# Side-chain swaps in a minibinder against a thioesterase

The target is a thioesterase/thiol ester dehydrase-isomerase from Sordariomyceta, possibly a single domain of it.

Target sequence: MVSDNDMYDHMNNSIYNFLYDSVVNTYLIEHCDLRPPTSQQYGLVVHSHGDFFGSIAFPAIAELGLRVNKLGKSSCTYEIALFEKGVETVKSVGQLIHVFVDRGTGRPSTSGMNGKLREGLQRLLIEPPQSKL

Starting binder sequence: EEERLRRYRSDFEENPYFLIRAKVEEDGESTLEFAKVVKKKKDDDDDDEDDDDDDESLEELRERFRRLWRRFLQ

Modelled complex:
């Protein structure tokens, strides 16, 4: 019975996934002009994963950081980190992968992401380690 | 493993990143302090930068986070 145990474990992790998704969507709206329901493209989550290293004791100041680890023709791999201000160790680290699709077709465009979306995501794209030379 | 978790933030901040900061109370009530792109790792200047935080999109973010933090805590 695959679904019973996975669903309960998934529910604990899904709260962190909601946090990660909210950070990503905020950036997409604010800096990529990707505002549902009117945008011509939108992101489908095709992968999500989170590692939990500690809890936050409230009241607290929570900080969420977002960067882009990879940017493809129609896909984006994000890394999201949760910190508690004043605590050195990261509390959780998430990975999320979007594939961007046209609203009319539900499929990726043959030309990939539109320009504003790509430009916004490029601002957070990390430098590849191999290309530093 | 513990050392890597301590260094994680410093490594994360080597590149530009988007940062959201929220003060969260014991009952789950939260106040969004800011959401902005951090372009430089560190600046020795102590000047406060002018931030315009009356943006319509900040209001939408505050409402979204209010719902999420409530679910997280309650």
């Amino acid at each position: 019975m695959v679904s019973d145990n996975d669903m309960y474990d998934h529910m604990n992790n899904s709260i962190y996934n909601f946090l990660y998704d909210s950070v990503v969507n905020t950036y997409l709206i604010e800096h990529c002009d990707l505002r549902p329901p009117t945008s011509q493209q939108y992101g489908l989550v095709v992968h999500s994963h989170g590692d939990f290293f500690g809890s936050i004791a409230f009241p607290a100041i929570a900080e969420l950081g977002l960067r882009v680890n990879k940017l493809g023709k129609s896909s984006c791999t994000y890394e999201i980190a949760l910190f508690e201000k004043g605590v050195e160790t990261v509390k959780s680290v998430g990975q999320l992968i979007h594939v961007f699709v046209d609203r009319g077709t539900g499929r990726p465009s043959t030309s990939g992401m539109n320009g504003k979306l790509r430009e916004g995501l490029q601002r957070l794209l990390i430098e590849p380690p191999q290309s530093k030379l | 493993e513990e050392e890597r978790l301590r260094r994680y933030r410093s490594d994360f901040e080597e590149n530009p990143y988007f940062l959201i900061r929220a003060k969260v109370e014991e009952d789950g009530e939260s106040t969004l302090e800011f959401a902005k792109v951090v372009k430089k790792k560190k600046d020795d200047d102590d000047d406060d930068e002018d931030d315009d935080d009356d943006d319509e999109s900040l209001e939408e973010l505050r409402e979204r986070f209010r719902r999420l933090w409530r679910r997280f805590l309650q």

Every structure and binding effect here is a model's prediction, presumably a reasonable guess but never a measurement.

1. R6Q+R9L is a much poorer predicted binder than the starting design, which remains the reference. In the binder's first helix, Arg6 forms a salt bridge with target Glu88, while Arg9 pairs with target Glu63 and rests on Phe83. Neither neutral replacement holds a steady contact, and the pose shifts. Lost charge pairing is a likely cause, though the two swaps cannot be separated.

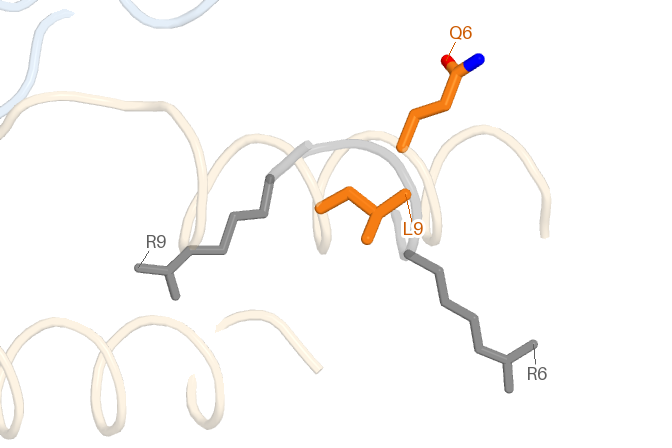
R6Q+R9L, with the old binder overlaid on the new pose and no target residue near enough to draw; close-ups show old side chains in gray, new ones in orange and target residues in blue. The close-ups each come from a single predicted structure, whose polar contacts are dashed; the text follows the consensus of the predictions, so the two can differ.

2. I20R+E26D also gives a much poorer predicted binder and is dropped. In the reference, Ile20 of the binder's first strand touches target Val23 and shares a backbone hydrogen bond with Leu64, while loop residue Glu26 lies against target Pro59. The variant cannot be placed reliably, so its contacts are unknown. A charge beside a nonpolar valine may be costly, but either swap could be responsible.

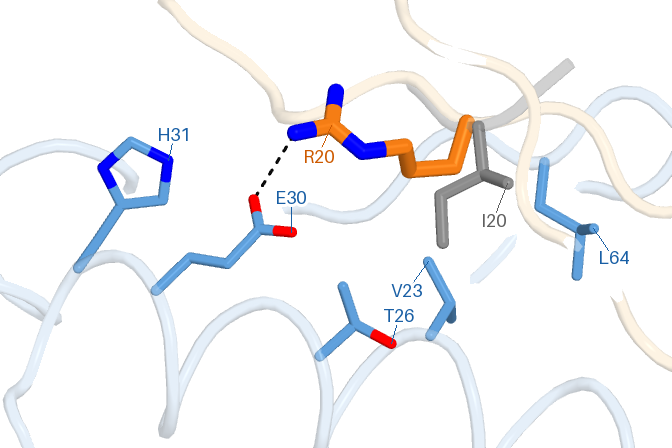
I20R, with target Val23, Thr26, Glu30, His31 and Leu64.

3. With S57R, predicted binding is about unchanged, and the reference stays. Ser57, in the binder's second helix, only grazes target Glu30; arginine reaches it and forms a salt bridge. Elsewhere, binder Trp69 loses target Leu19. The new ion pair may earn little because water competes for both charges.

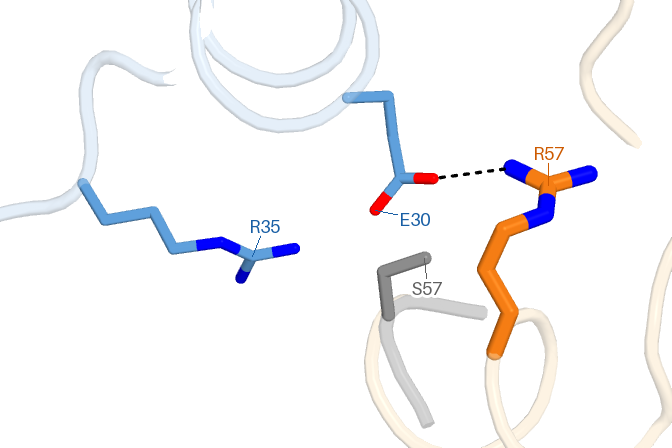
S57R, with target Glu30 and Arg35.

4. S57D is a comparable predicted binder to the reference and is not kept. Aspartate at this helical position pairs with target Arg35. Either charge can find a partner here without a clear benefit, suggesting that the site matters little.

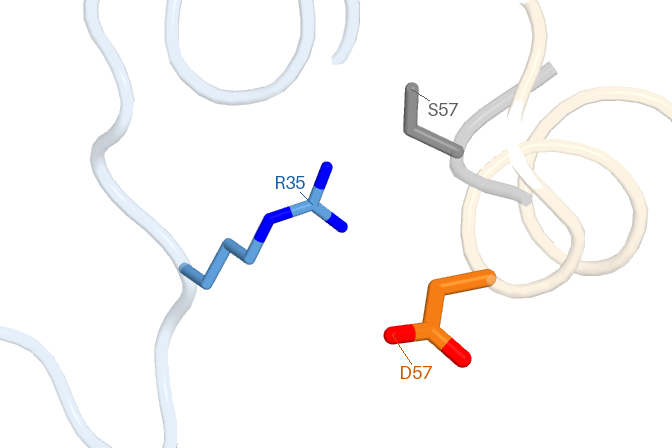
S57D near target Arg35, with the old binder overlaid on the new pose.

5. F12P+K23F makes a much poorer predicted binder and is discarded. Phe12, in the binder's first helix, covers target Gly65, Leu66, Arg67 and Ala81, whereas proline merely brushes Arg67. On the binder's strand, position 23 trades target Ile61 for Pro59, and the pose moves. Losing a broad aromatic surface and straining the helix are plausible causes, but the Lys23 swap may also contribute.

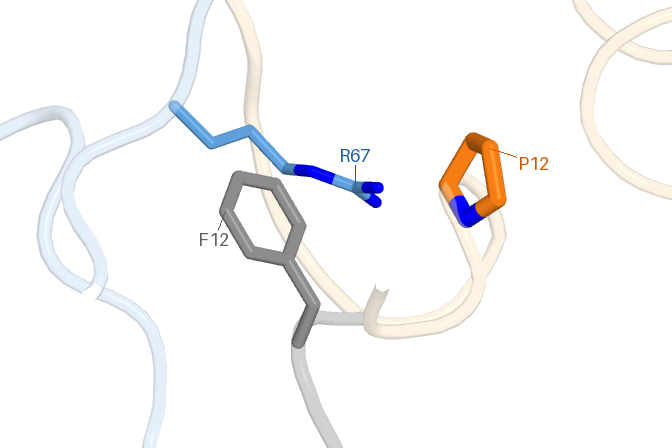
F12P near target Arg67, with the old binder overlaid on the new pose.

6. R9A alone is a much poorer predicted binder, so arginine stays. Alanine is too short to replace the first helix's salt bridge to target Glu63 or its packing on Phe83, and no dependable pose emerges. Since alanine suits helices well, the loss probably reflects the missing side-chain interactions.

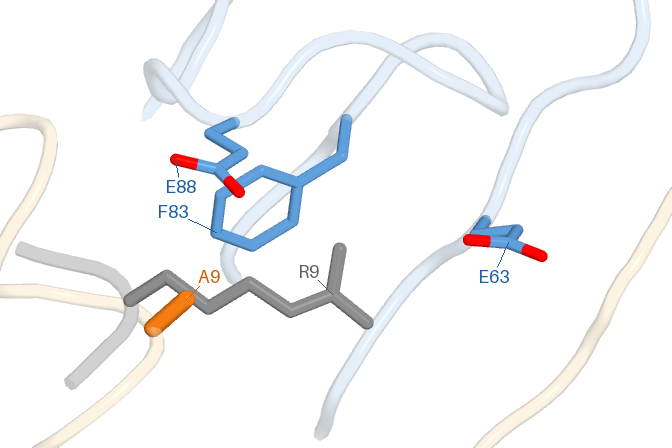
R9A, with target Glu63, Phe83 and Glu88.

7. L5P yields a much poorer predicted binder and is set aside. Leu5, early in the binder's first helix, nestles against target Phe53, Thr89 and Val90 and makes a backbone hydrogen bond with Val90. Proline keeps none of this. The pose shifts, and binder Arg6 and Tyr8 lose their polar links to target Glu88 and Glu79. Leucine appears to anchor this end of the helix, although proline's backbone constraints may add to the damage.

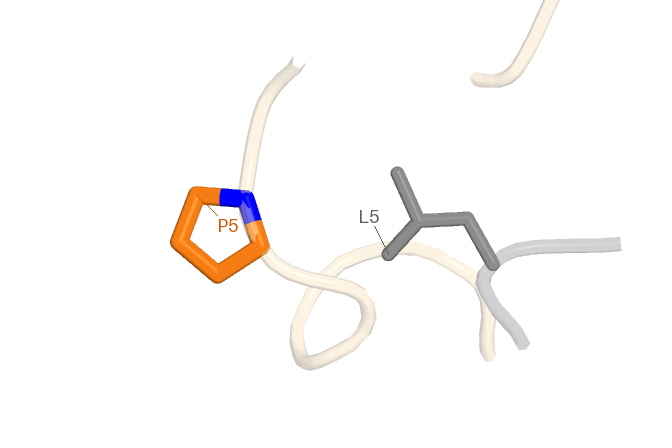
L5P, with the old binder overlaid on the new pose and no target residue near enough to draw.

8. D11E+F72W is neither a better nor a poorer predicted binder, and the reference holds. Position 11, in the binder's first helix, only skims target Arg67 with either acid. In the second helix, Phe72 contacts target Ile15, Tyr16 and Phe58, while tryptophan lies against Asn17, Phe18 and Asp21. The larger ring seems to exchange one patch for another.

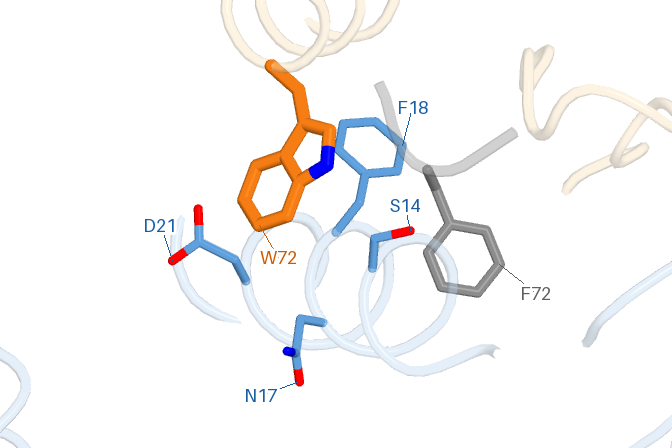
F72W with target Ser14, Asn17, Phe18 and Asp21, the old binder overlaid on the new pose.

9. S30P is a better predicted binder and becomes the reference. Ser30 sits in a binder loop with no lasting target contact, but proline settles against target Ile15 and Phe18. Binder Val24 also gains target Ile15 and Ala60, and binder Ile20 gains Leu64, while Trp69 loses Leu19. Proline's nonpolar ring suits this hydrophobic patch, and its rigidity may steady the loop.

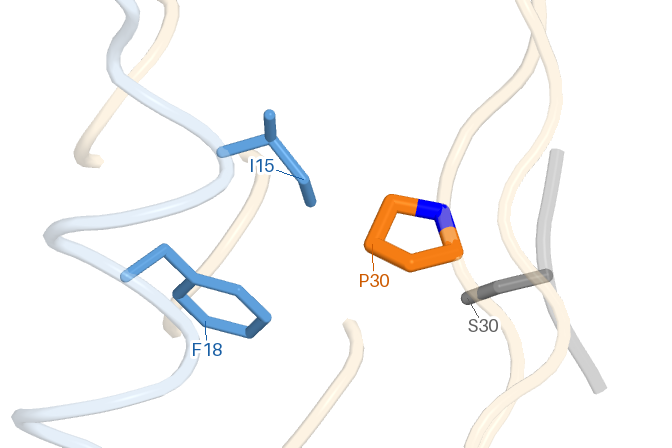
S30P, with target Ile15 and Phe18.

10. R7P is a poorer predicted binder than the new reference and is rejected. Neither residue steadily touches the target, yet nearby binder Leu5 loses its packing and hydrogen bond with target Val90. Proline cannot donate a backbone hydrogen bond, so it probably distorts the first helix that positions Leu5.

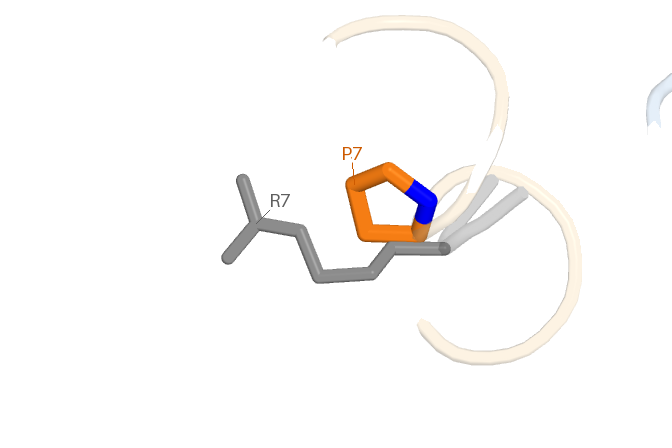
R7P, with no target residue near enough to draw.

11. R9M gives a poorer predicted binder, and Arg9 is retained. Methionine still reaches from the first helix to target Phe83 but cannot form the salt bridge with Glu63. Alongside the alanine and leucine variants, this suggests that both reach and positive charge matter here.

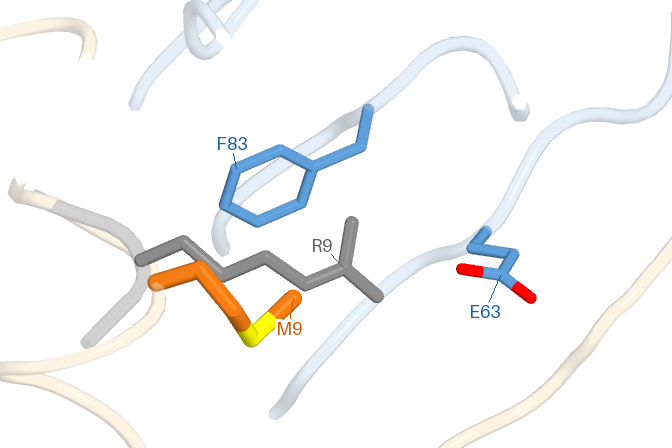
R9M, with target Glu63 and Phe83.

12. With A22G, the design is a poorer predicted binder, so the swap is dropped. This position on the binder's first strand keeps its backbone hydrogen bond to target Ala62. However, binder Ile20 loses target Leu64, and binder Val24 loses Ile15 and Ala62, despite some gains elsewhere. Flexible glycine may loosen the strand that presents these side chains.

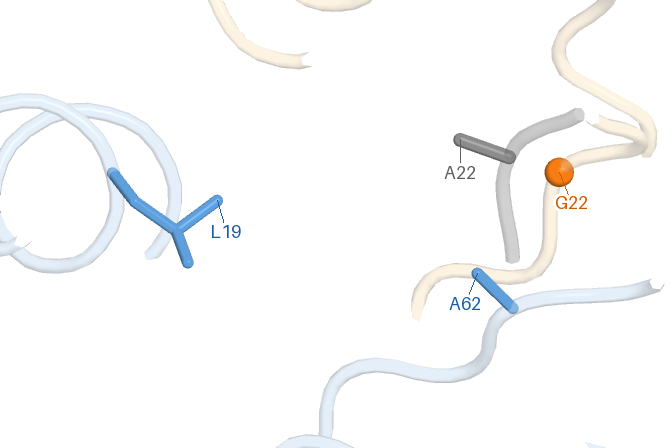
A22G, with target Leu19 and Ala62.

13. E1W is also a poorer predicted binder and goes no further. Glu1, at the binder's tip, is only just within reach of target Phe53, and tryptophan finds no stable partner. Binder Val24 and Pro30 lose some packing, but the local contacts do not explain these distant changes.

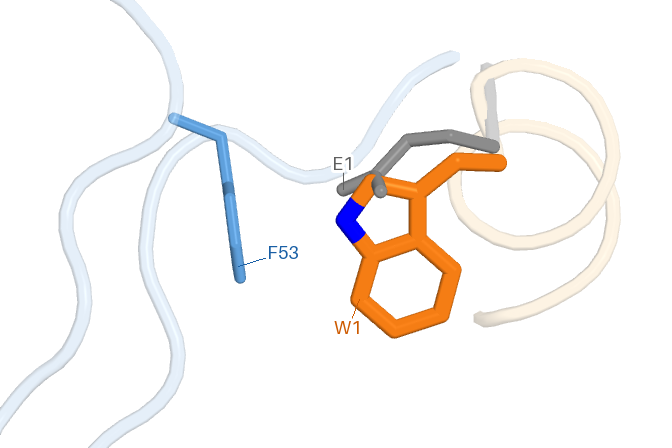
E1W, with target Phe53.

14. A22V+L68M is a better predicted binder, and both swaps join S30P in the reference. On the binder's strand, Val22 preserves the backbone bond to target Ala62 and adds packing against Leu19. In the second helix, Leu68 touches target Phe18, while the longer, flexible methionine also reaches Ser22 and Asn25. Valine favors strands and offers more nonpolar surface than alanine or glycine, but neither swap can be credited alone.

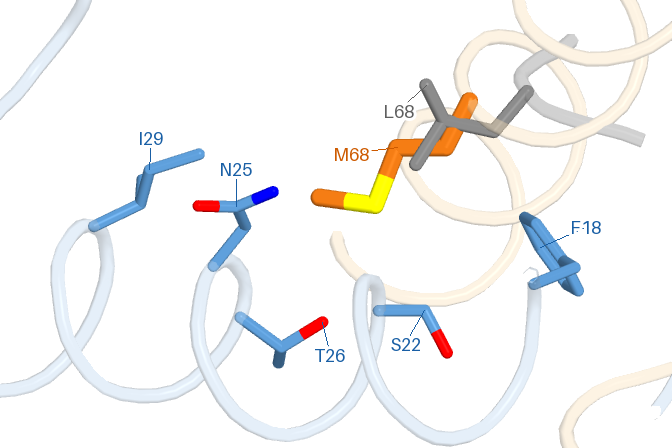
L68M, with target Phe18, Ser22, Asn25, Thr26 and Ile29.

15. V24I comes out as a similar predicted binder, and valine stays. From the binder's first strand, Val24 contacts target Ile15, Leu19, Phe58, Ala60 and Ala62. Isoleucine keeps the packing on Phe58 and the backbone bond to Ala60 but loses the rest. The contacts do not explain why this costs so little, although both residues are branched, nonpolar and suited to strands.

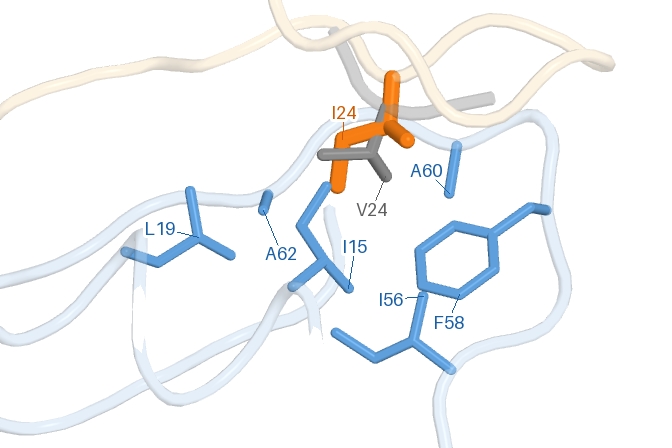
V24I, with target Ile15, Leu19, Ile56, Phe58, Ala60 and Ala62.

16. K23I produces a much poorer predicted binder and is abandoned. Both lysine and isoleucine lie against target Ile61, but the pose shifts and the neighbors along the binder's strand lose contacts: Arg21 with target Lys85, Val22 with Leu19, and Val24 with Ala60. As in the paired variant containing K23F, a hydrophobic replacement accompanies a changed pose. Lysine's flexibility or charge may matter, though its own contact does not show why.

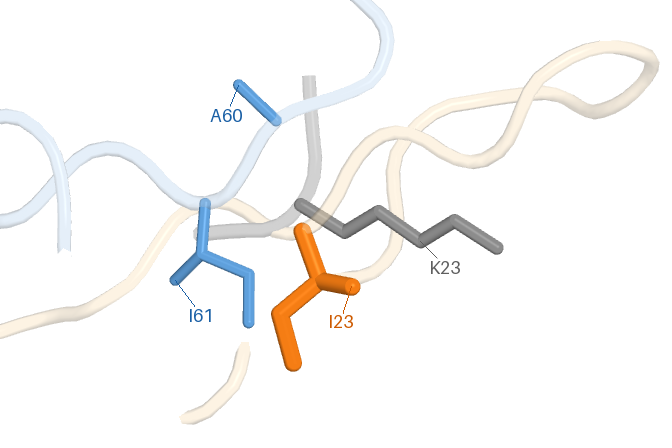
K23I, with target Ala60 and Ile61.

17. Y17V is a poorer predicted binder, leaving the reference as it is. Tyr17, on the binder's first strand, lightly touches target Gly65, Leu66, Arg67 and Leu124. Valine sits more firmly on Gly65 and Leu66, but binder Tyr8 loses its hydrogen bond to target Glu79 and its packing on Ala81 and Phe83. The larger tyrosine may help hold the first helix in place.

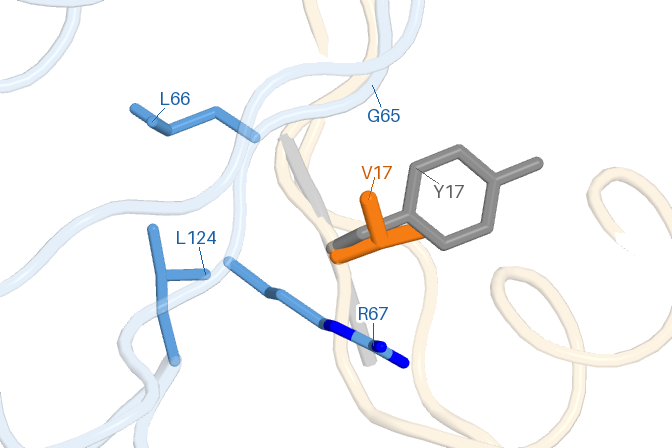
Y17V, with target Gly65, Leu66, Arg67 and Leu124.

18. S57R, made on the current reference, is an equivalent predicted binder and is not adopted. This time neither serine nor arginine keeps a target contact from the second helix. The earlier salt bridge with target Glu30 does not recur, consistent with a peripheral position.

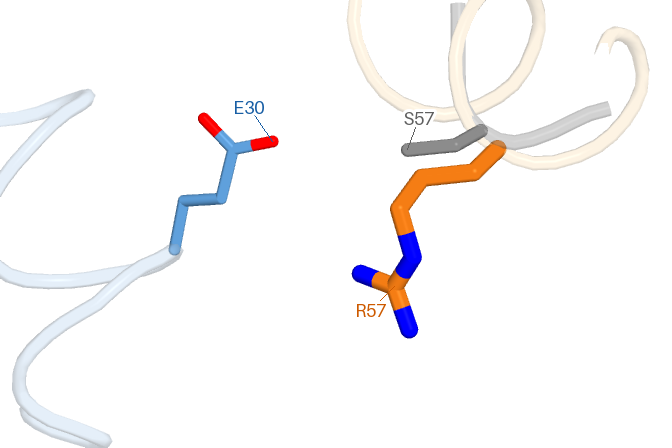
S57R, with target Glu30.

19. F18E is a much poorer predicted binder and is not carried forward. Binder Phe18, on the first strand, fits among target Val23, Thr26, Tyr27, His31, Leu66 and Leu124. Glutamate keeps the backbone bond to Leu66 but packs only against Tyr27 and Leu124. It probably both underfills this largely nonpolar pocket and pays a price for burying a charge.

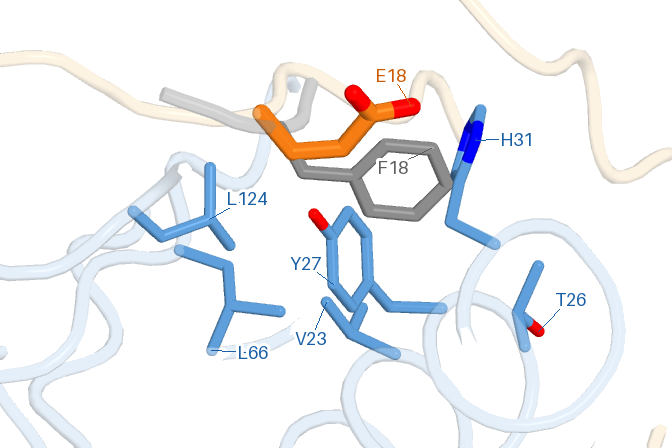
F18E, with target Val23, Thr26, Tyr27, His31, Leu66 and Leu124.

The best design carries S30P+A22V+L68M and is a better predicted binder than the start, with a confidently modelled interface.

Final binder sequence: EEERLRRYRSDFEENPYFLIRVKVEEDGEPTLEFAKVVKKKKDDDDDDEDDDDDDESLEELRERFRRMWRRFLQ

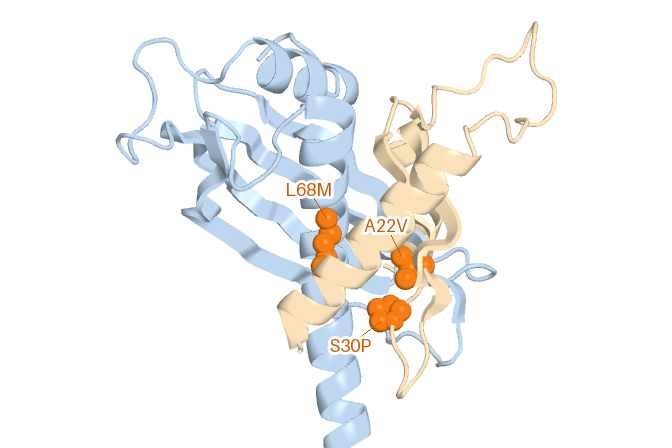
The final complex, with the target in pale blue, the binder in pale orange and the side chains that differ from the start as orange spheres.

The predictions favor a binder that lays a strand alongside the target's, with binder Phe18, Ile20, Val22 and Val24 hydrogen-bonded through their backbones to target Leu66, Leu64, Ala62 and Ala60. This face suits an aromatic ring at binder position 18 and branched nonpolar residues at 20, 22 and 24. Between them, binder Arg21 pairs with target Glu63, and Lys23 is best left alone.

On the binder's first helix, the predictions favor leucine at 5 against target Phe53 and Val90, and a long, positive side chain at 9 for target Glu63 and Phe83. Binder Arg6, Tyr8 and Phe12 also contribute contacts, though none is swapped alone. Around target Ile15 and Phe18, nonpolar coverage is favored, supplied by the binder's loop Pro30 together with Phe65, Met68, Trp69 and Phe72 of its second helix.

The changes to avoid in the binder, by these predictions, are proline in the first helix, glycine at 22, a charge at 18, loss of the charge at 9, hydrophobic replacements for Lys23, valine at 17 and tryptophan at 1. An added charge at binder position 57 brings no clear predicted gain.